# Sequence Edits in a Minibinder Against a Cas6 C-Terminal Domain-Containing Protein

The target is the CRISPR-associated protein Cas6 C-terminal domain-containing protein from Sulfolobaceae, possibly one domain of the full protein. All structures and outcomes below are computed, not measured; the binding effects are plausible, but they remain predictions.

Target sequence: MYSLHKLKVLVSQFITSDYTGKFVKSLLINANPSFNEIFENSSYPTPKPIRITPLLRGDGKFPTQAIYPKKFSNNSSNKEHNSQLSTIQIGGEYYFLVGIRSDLQKDFLEALGKLFVGVKFKYGNFDVSVKVTGYDQIDVSYPTDYQYLYIKFISPSVFSDPFSRIAGVSREKIKRFIPIPPIIFSTNVYELLRERYGKSIIRLGYAFYESHNNIETIKRIWYYYDGKWLPGIIGYAKFIKKEKVRREALEDFVKILTHAQIMGVGSGRANGFGYVVIETDKQKQQSSQ

Starting binder, the first parent sequence: NEFEKELEEILKEMSNLLKKFKKDDYDDDDDDYDDKEILFFFLKEYKKQFQYYFYMYKKNGDDEDELKDIAKQMLSLMEKFDKVFDRYFELR

A model of the two together, with the target as the first chain:
Amino acid sequence: MYSLHKLKVLVSQFITSDYTGKFVKSLLINANPSFNEIFENSSYPTPKPIRITPLLRGDGKFPTQAIYPKKFSNNSSNKEHNSQLSTIQIGGEYYFLVGIRSDLQKDFLEALGKLFVGVKFKYGNFDVSVKVTGYDQIDVSYPTDYQYLYIKFISPSVFSDPFSRIAGVSREKIKRFIPIPPIIFSTNVYELLRERYGKSIIRLGYAFYESHNNIETIKRIWYYYDGKWLPGIIGYAKFIKKEKVRREALEDFVKILTHAQIMGVGSGRANGFGYVVIETDKQKQQSSQ
Amino acid sequence: NEFEKELEEILKEMSNLLKKFKKDDYDDDDDDYDDKEILFFFLKEYKKQFQYYFYMYKKNGDDEDELKDIAKQMLSLMEKFDKVFDRYFELR
């Protein structure tokens, strides 16, 4: 059982160079120290039972320092993304999302309680205060009878290769930046459908066509996080679901899409990576009315 | 350039191998994929990924750091394709 939580927060003024997923992580640890083991122990079992997003403005965008490949930016020097570190000013009203597995519900509610009172802690050279000003638990549901699947990559997303393990060849350690359903959802399949992982990955691969050239709507960018520049994709991908898909596969896809919306996709979900918005044509039709 | 032409030849070779060993259509809604069908599916997925990165390689013609990373991805995919193809051919 998984649940998605939205926290509206008022954040005092500070300056950082880091992707704000690092800040949200630090905030939760200071609100409840039990989260430190989950977030900071490199040996903690994966997939982790919690995901966060970065700080988000009311329009769903996040404050960020990002470097684009030279071809996709107005910068004329490759060395600018290797040598220059700028800052991000944070302060005022934001929200963020937290996805949790049900065994964390008590610890999360304790953190939420402290956040309603207000949490003060040191972040870098700044004394920061944060107070929750609003809270919602978000219901997530998807139909089975859609024709189009839309995926917006809101925060940077990076994936593992699911095919090497299934094919019985050596494990691939190189991360992938390809927005196709079996790659996008491989960690969700692993967590939900481990006993039929290979079958579920293959079903995802056969069930969808590319509806347009997604490479034109996907950008690869670098974000500064904890002393490193980390790559990920942002943008938009559209897929056509085939008409002839087994009922069992359609039901599994509902579970996979629901989990992906709650817990995020790909790697680094506990650091705020892999935040997606998943929609179908049935939902887009409802929204446009 | 010379390396881009080399990558294009690799992509053509992958495509030719897939055409040469392509089976007639099988039922996409079949639950019971055999090992050969699974391996052929992965060959197609590795070629698709290689082609995606080749397209990215052409778009990033003067970003040396990005081109190095894309090339690393493509060479890794070529290696995986070759290994899976060897297994596919053994089962044939």

## 1. Trial 1: F42N, D65V and Q73H

The edits are F to N at position 42 in helix 2, and D to V at position 65 and Q to H at position 73 in helix 3. Predicted affinity decreases, and the parent sequence stays. In the parent, binder F42 lies against target F163, I166 and A167, while the side chain of Q73 hydrogen-bonds to R176 and to the backbone of K175. D65 has no steady contact. The variant's placement cannot be modelled with confidence, so the contacts do not show which edit does the damage.

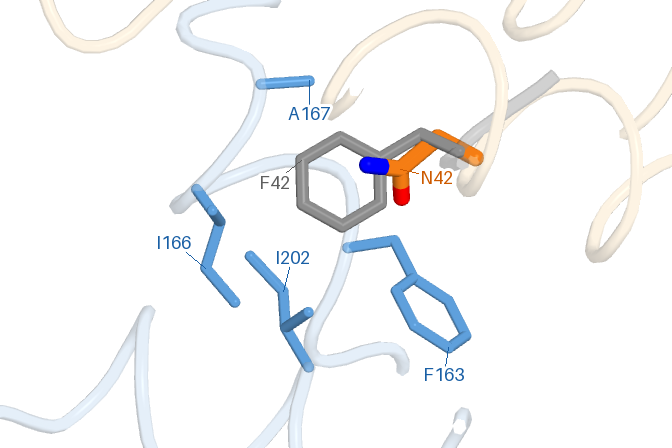
Close-up of F42N laid onto the earlier design's pose, with the old side chain gray, the new one orange and target residues F163, I166, A167 and I202 blue. Throughout, dashed lines are the polar contacts of just the one model drawn; only those that persist from model to model count as bonds in the text.

## 2. Trial 2: K59F and E64G

The edits are K to F at position 59, near the end of helix 2, and E to G at position 64, at the start of helix 3. The variant is expected to be a weaker binder, and the parent is kept. Binder K59 makes only marginal contact with target I215 and E216, and E64 makes none that is steady. Little is at stake at either position, and the variant has no dependable pose, so the contacts leave this result unexplained.

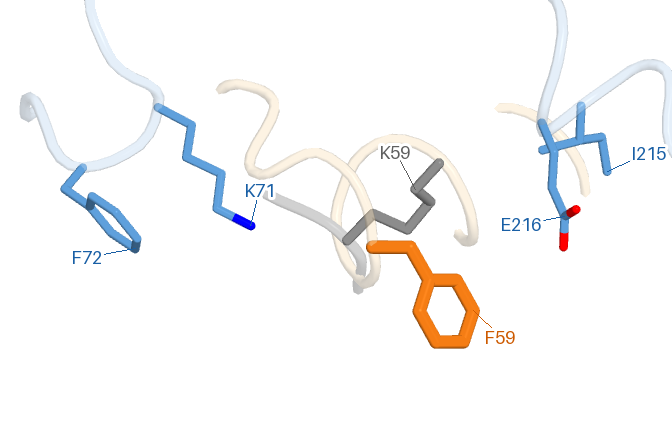
Close-up of K59F, with target residues K71, F72, I215 and E216.

## 3. Trial 3: E45P and E66F

The edits are E to P at position 45 in helix 2 and E to F at position 66 in helix 3. Together they are predicted to destabilize the complex, so neither is carried forward. Binder E45 rests against target F163; E66 touches R220 and forms a salt bridge with it. The new contacts cannot be read reliably. One likely contributor is the proline, which lacks the backbone hydrogen that the interior of a helix normally uses, but the trial does not separate it from E66F.

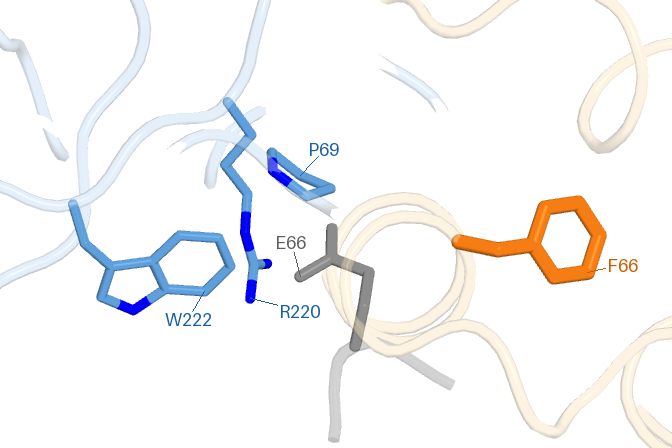
Close-up of E66F laid onto the earlier design's pose, with target residues P69, R220 and W222.

## 4. Trial 4: K59E and L77Q

The edits are K to E at position 59 in helix 2 and L to Q at position 77 in helix 3. The pair is inferior by the score, and the parent sequence is unchanged. Binder K59 sits at the margin of target I215 and E216, while L77 lies against R176. No trustworthy pose shows what replaces these contacts. A negative charge near E216 may be unfavorable, though L77Q could equally be responsible.

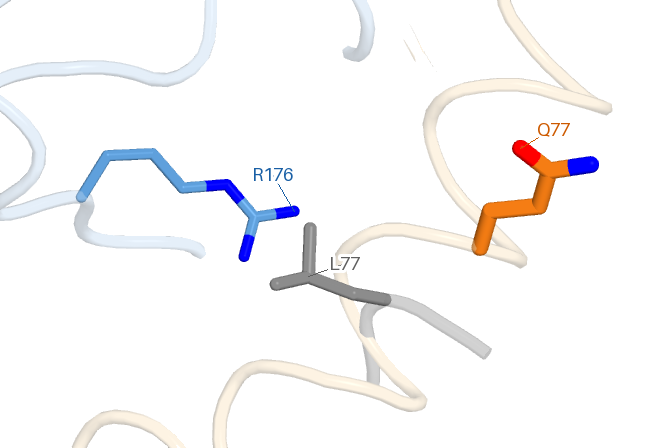
Close-up of L77Q, with target residue R176.

## 5. Trial 5: Y46P, E66D and S76M

The edits are Y to P at position 46 in helix 2, and E to D at position 66 and S to M at position 76 in helix 3. They are expected to hurt binding, and the parent remains. Binder Y46 lies against target F163 and hydrogen-bonds to S164, including its backbone. E66 pairs with R220, and S76 hydrogen-bonds to E172. The variant's interface is not resolved. Proline has neither the ring nor the hydroxyl of tyrosine, which probably matters here; the effects of E66D and S76M remain unknown.

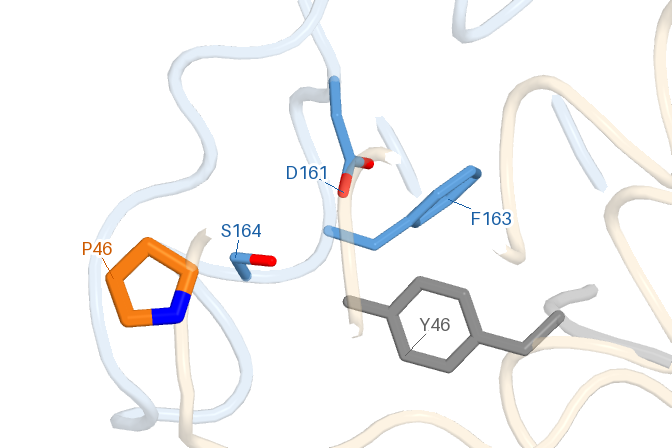
Close-up of Y46P laid onto the earlier design's pose, with target residues D161, F163 and S164.

## 6. Trial 6: Y33L, Y53K and D63E

The edits are Y to L at position 33 in a loop, Y to K at position 53 in helix 2, and D to E at position 63 in the loop before helix 3. Predicted affinity decreases, and the parent is retained. Binder Y33 contacts target I202 and Y206. Y53 lies on I178 and hydrogen-bonds to the backbone of F177, whereas D63 has no steady partner. The model does not settle on a new arrangement. Losing the aromatic ring of Y53 may contribute, but three edits change at once.

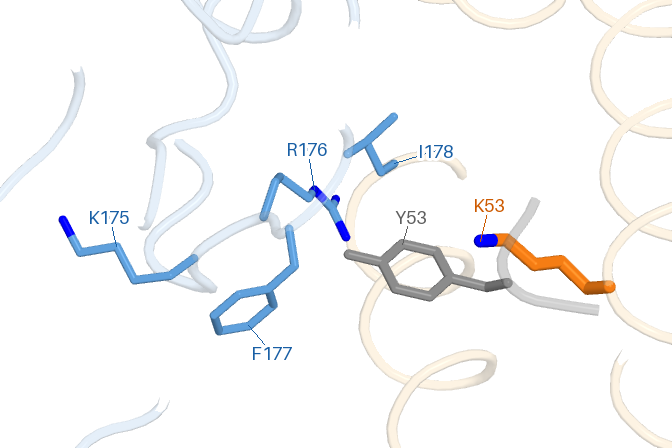
Close-up of Y53K laid onto the earlier design's pose, with target residues K175, R176, F177 and I178.

## 7. Trial 7: Y53I, Y55Q and Q73E

The edits are Y to I at position 53 and Y to Q at position 55, both in helix 2, and Q to E at position 73 in helix 3. The variant is inferior by the score and is not adopted. Binder Y53 contacts target F177 and I178 as before, Y55 lies on I215, and Q73 hydrogen-bonds to R176 and the backbone of K175. A glutamate near R176 looks favorable by charge alone, yet the set fails to improve. The lost tyrosine rings may outweigh it, an inference that an uncertain pose cannot test.

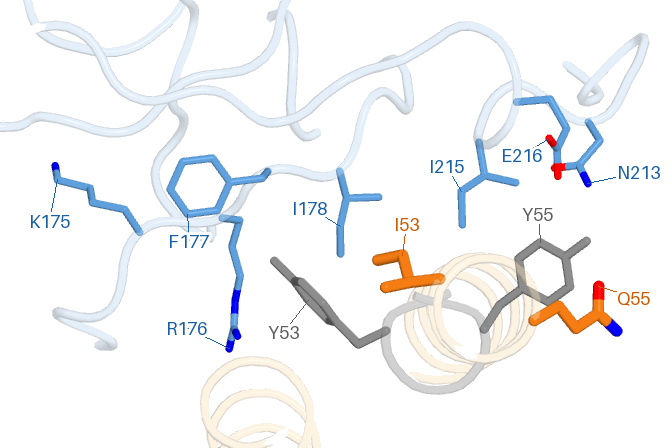
Close-up of Y53I and Y55Q laid onto the earlier design's pose, with target residues K175, R176, F177, I178, N213, I215 and E216.

## 8. Trial 8: F42L, D63T and E66W

The edits are F to L at position 42 in helix 2, D to T at position 63 in the loop, and E to W at position 66 in helix 3. The set is predicted to destabilize the complex, and the parent stands. Binder F42 touches target F163, I166 and A167; E66 forms its salt bridge with R220; D63 is not in steady contact. Tryptophan is uncharged and cannot replace that salt bridge, a possible reason for the loss. Without a firm pose, F42L cannot be judged separately.

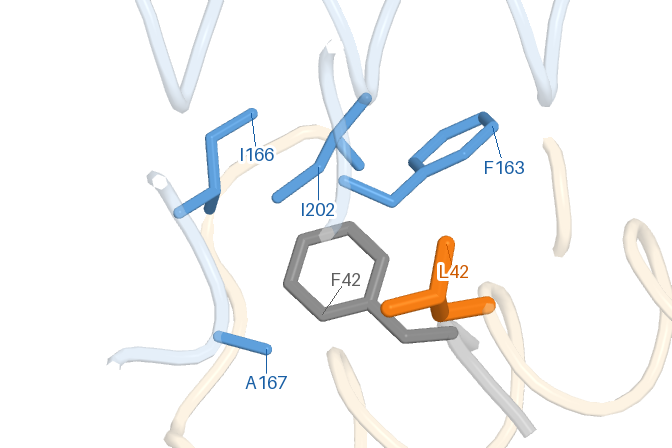
Close-up of F42L laid onto the earlier design's pose, with target residues F163, I166, A167 and I202.

## 9. Trial 9: Y33F and F42S

The edits are Y to F at position 33 in the loop and F to S at position 42 in helix 2. By a large margin, the variant is expected to be a stronger binder, and both edits enter the parent sequence. Binder F33 keeps its contact with target I202 and exchanges Y206 for K199. S42 retains only slight contact with F163, I166 and A167, but binder I38 and F41 now reach I166, and Y46 reaches D161. The contacts do not explain why this pair succeeds where the sets containing F42N and F42L do not.

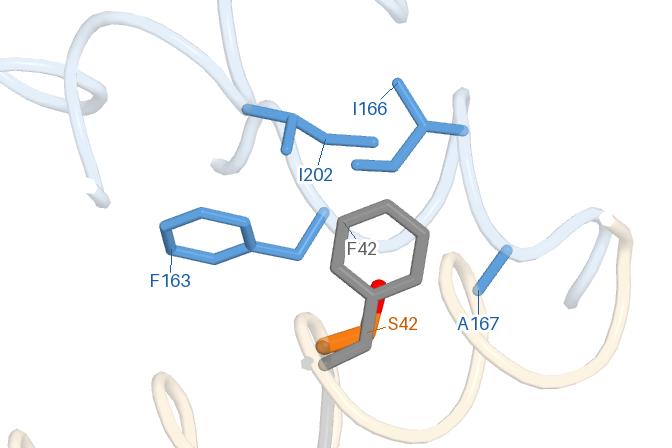
Close-up of F42S, with target residues F163, I166, A167 and I202.

## 10. Trial 10: M56E, K59M and E66N

The edits are M to E at position 56 and K to M at position 59 in helix 2, and E to N at position 66 in helix 3. The score is essentially level with the parent, which is kept. Binder E56 still touches target I215 and gains a salt bridge with R220, while N66 loses its own salt bridge there and hydrogen-bonds to W222. M59 gives up a salt bridge with E216 but contacts I215 and E216. Y55 loses its contacts with the same two residues. These exchanges of charged and nonpolar contacts plausibly cancel.

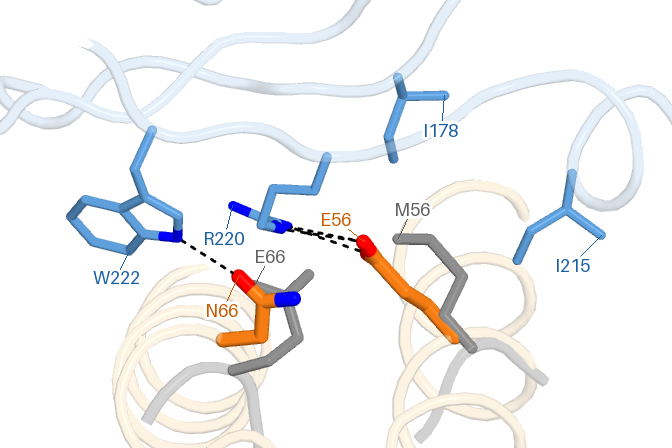
Close-up of M56E and E66N, with target residues I178, I215, R220 and W222.

## 11. Trial 11: V84T and R87K

The edits are V to T at position 84 and R to K at position 87, both near the end of helix 3. Predicted affinity decreases sharply, and the parent is unchanged. Binder V84 lies against target A167 and V169; R87 touches G168 and V169 and hydrogen-bonds to the backbone of A167 and G168. In the variant the binder shifts, and neither position keeps a steady contact. The lost contacts accompany the shift, but do not reveal which edit causes it.

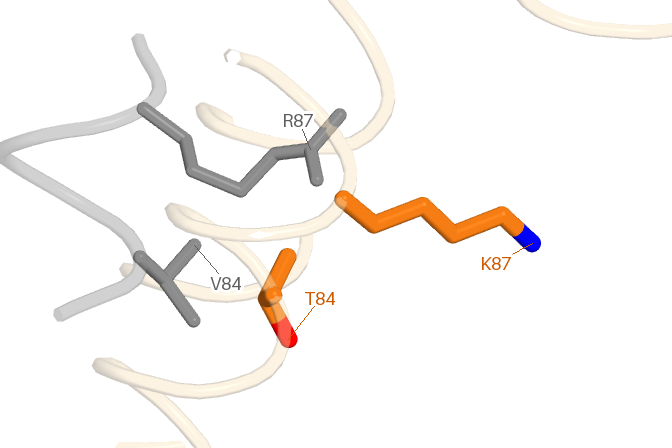
Close-up of R87K and V84T, the old binder laid onto the new pose, with no target residue close enough to be drawn.

## 12. Trial 12: Y52K, L67Q and V84I

The edits are Y to K at position 52 in helix 2, and L to Q at position 67 and V to I at position 84 in helix 3. The complex is predicted to be strongly destabilized, so the parent remains. Binder Y52 lies on target I178 and I215 and hydrogen-bonds to E210; V84 again covers A167 and V169. The variant adopts a different pose in which both lose their contacts, while Q67, formerly without a steady partner, only grazes I166. Replacing an aromatic ring with a charged chain beside isoleucines may hurt, but V84I is not excluded as the cause.

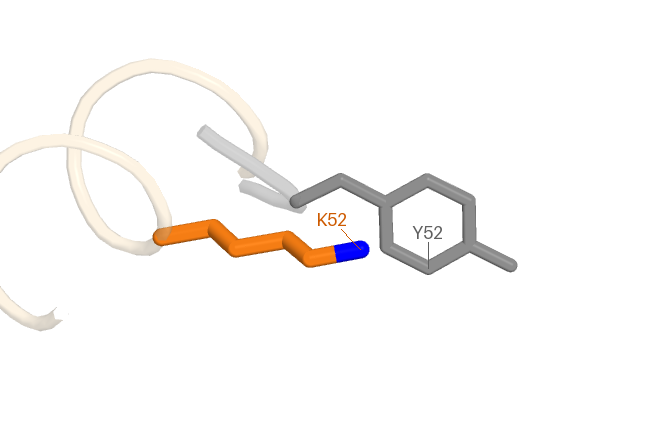
Close-up of Y52K, the old binder laid onto the new pose, with no target residue close enough to be drawn.

## 13. Trial 13: K59M, E64P and D69H

The edits are K to M at position 59 in helix 2, and E to P at position 64 and D to H at position 69 in helix 3. Together they are expected to help, and all three join the parent sequence. Binder M59 trades the salt bridge with target E216 for contact with I215 and E216. H69 trades a salt bridge with R220 for contact with F177 and R220, and I38 gains I202. P64, like E64, touches nothing steadily. The aromatic ring of histidine may suit F177, though no edit is isolated.

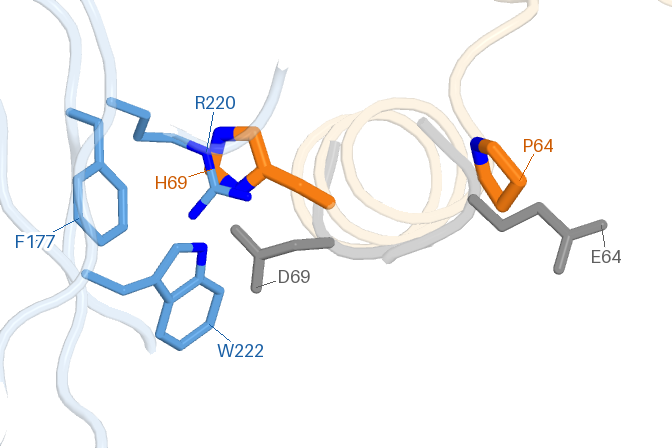
Close-up of D69H and E64P, with target residues F177, R220 and W222.

## 14. Trial 14: Y26L and D29E

The edits are Y to L at position 26 and D to E at position 29, both in the loop before helix 2. The variant scores about the same as the parent, which is retained. Binder L26 makes only a slight contact with target Y206, where Y26 lies firmly against it. Position 29 keeps its hydrogen bond to R246, made by the binder's backbone and therefore not directly dependent on the side chain. D31 loses a backbone hydrogen bond to K199. The modest changes are consistent with a level result.

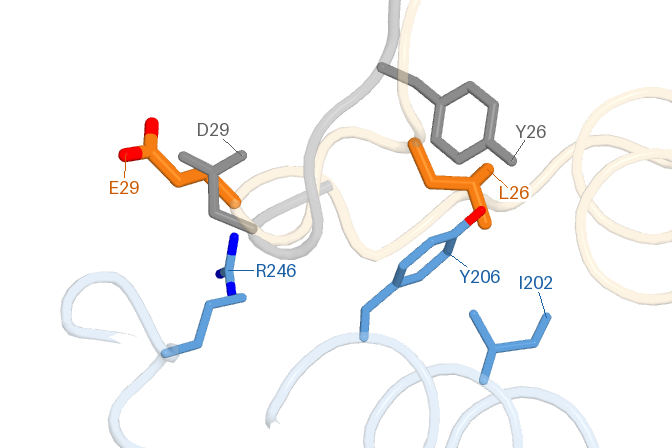
Close-up of D29E and Y26L, with target residues I202, Y206 and R246.

## 15. Trial 15: E45Q, Q49L and R87K

The edits are E to Q at position 45 and Q to L at position 49 in helix 2, and R to K at position 87 in helix 3. The variant is superior by the score and becomes the parent sequence. Binder Q45 still touches target F163, and K87 keeps its hydrogen bonds to the backbone of A167 and G168. L49 stays against I178 and I183, where a nonpolar side chain plausibly fits better. Elsewhere, S42 gains a hydrogen bond to the backbone of F163 and K44 one to Y206, while S76 loses its bond to E172. The three contributions cannot be separated.

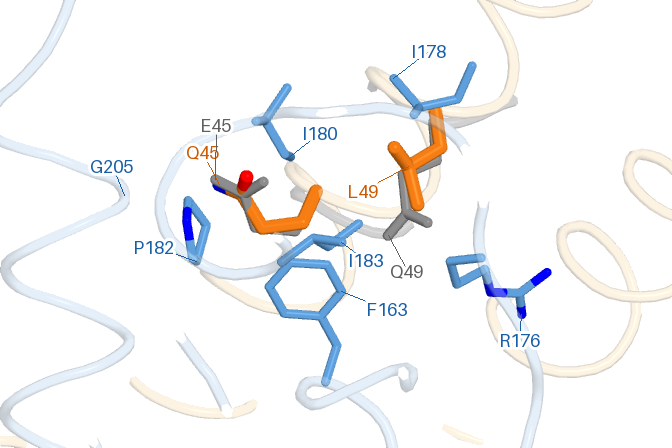
Close-up of Q49L and E45Q, with target residues F163, R176, I178, I180, P182, I183 and G205.

## 16. Trial 16: Y52L and V84T

The edits are Y to L at position 52 in helix 2 and V to T at position 84 in helix 3. The variant is expected to be a far weaker binder, and the parent stays. Binder Y52 contacts target I178 and I215 and hydrogen-bonds to E210; V84 lies on A167 and V169. All of this is lost in a different pose. Leucine is nonpolar but has no ring or hydroxyl, which may matter, yet V84T changes alongside it.

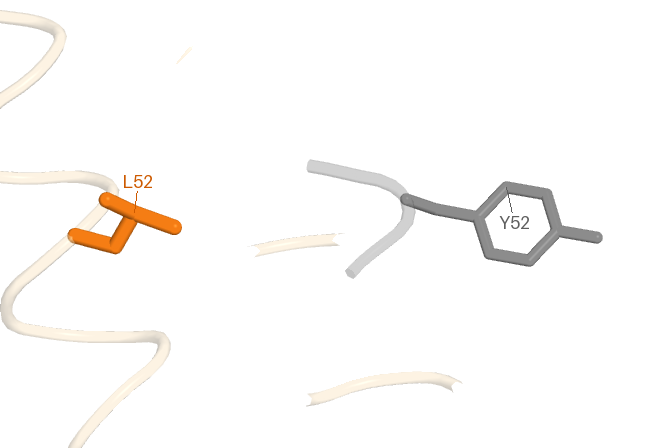
Close-up of Y52L, the old binder laid onto the new pose, with no target residue close enough to be drawn.

## The final design

The best design is the one from trial 15. It combines Y33F, F42S, E45Q, Q49L, K59M, E64P, D69H and R87K, and is predicted to bind far better than the starting binder.

Final binder: NEFEKELEEILKEMSNLLKKFKKDDYDDDDDDFDDKEILFFSLKQYKKLFQYYFYMYKMNGDDPDELKHIAKQMLSLMEKFDKVFDKYFELR

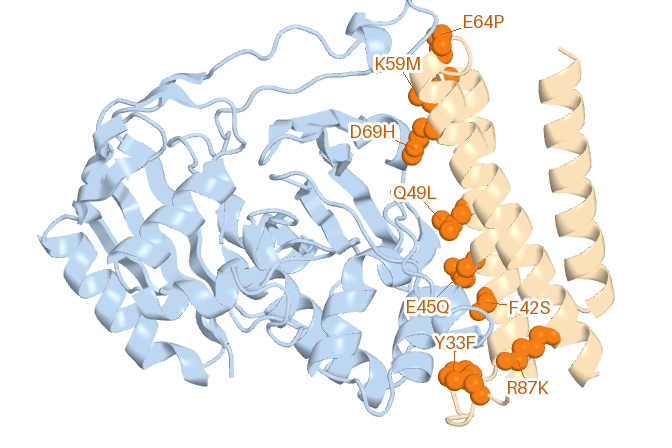
The whole final complex, with the target pale blue, the binder pale orange and the side chains that differ from the start shown as orange spheres.

## What this target wants from a binder

The predictions favor a nonpolar and aromatic core along helix 2 of the binder. I38 and F41 cover target I166 and I202, L49 meets I178 and I183, and Y52 joins I178 to I215 while hydrogen-bonding to E210. Y46 and Y53 are best left as tyrosines, since every set that changes them scores worse, though always with companion edits. Serine is accepted at position 42 alongside Y33F, so a large side chain is not essential there.

On helix 3, V84 deserves the most caution: all three sets that alter it, to threonine or isoleucine, score far worse and move the binder. R87K is accepted in trial 15, which directs suspicion in trial 11 toward V84T, although the parent sequences differ. Y52 changes only together with V84, so its own importance is unproven.

Charge matters at the edges. D31 pairs with target R203 and R246, K80 with E172, and E66 with R220, but only E66 is tested directly: its replacements by F, W and D fall in losing sets, and N in a level one. Position 59 accepts methionine, whereas the sets with glutamate or phenylalanine there score worse. Q73 is best kept for its hydrogen bonds near K175 and R176. Finally, proline is best avoided within helix 2, as the sets with E45P and Y46P suggest, but it is tolerated at position 64, where helix 3 begins.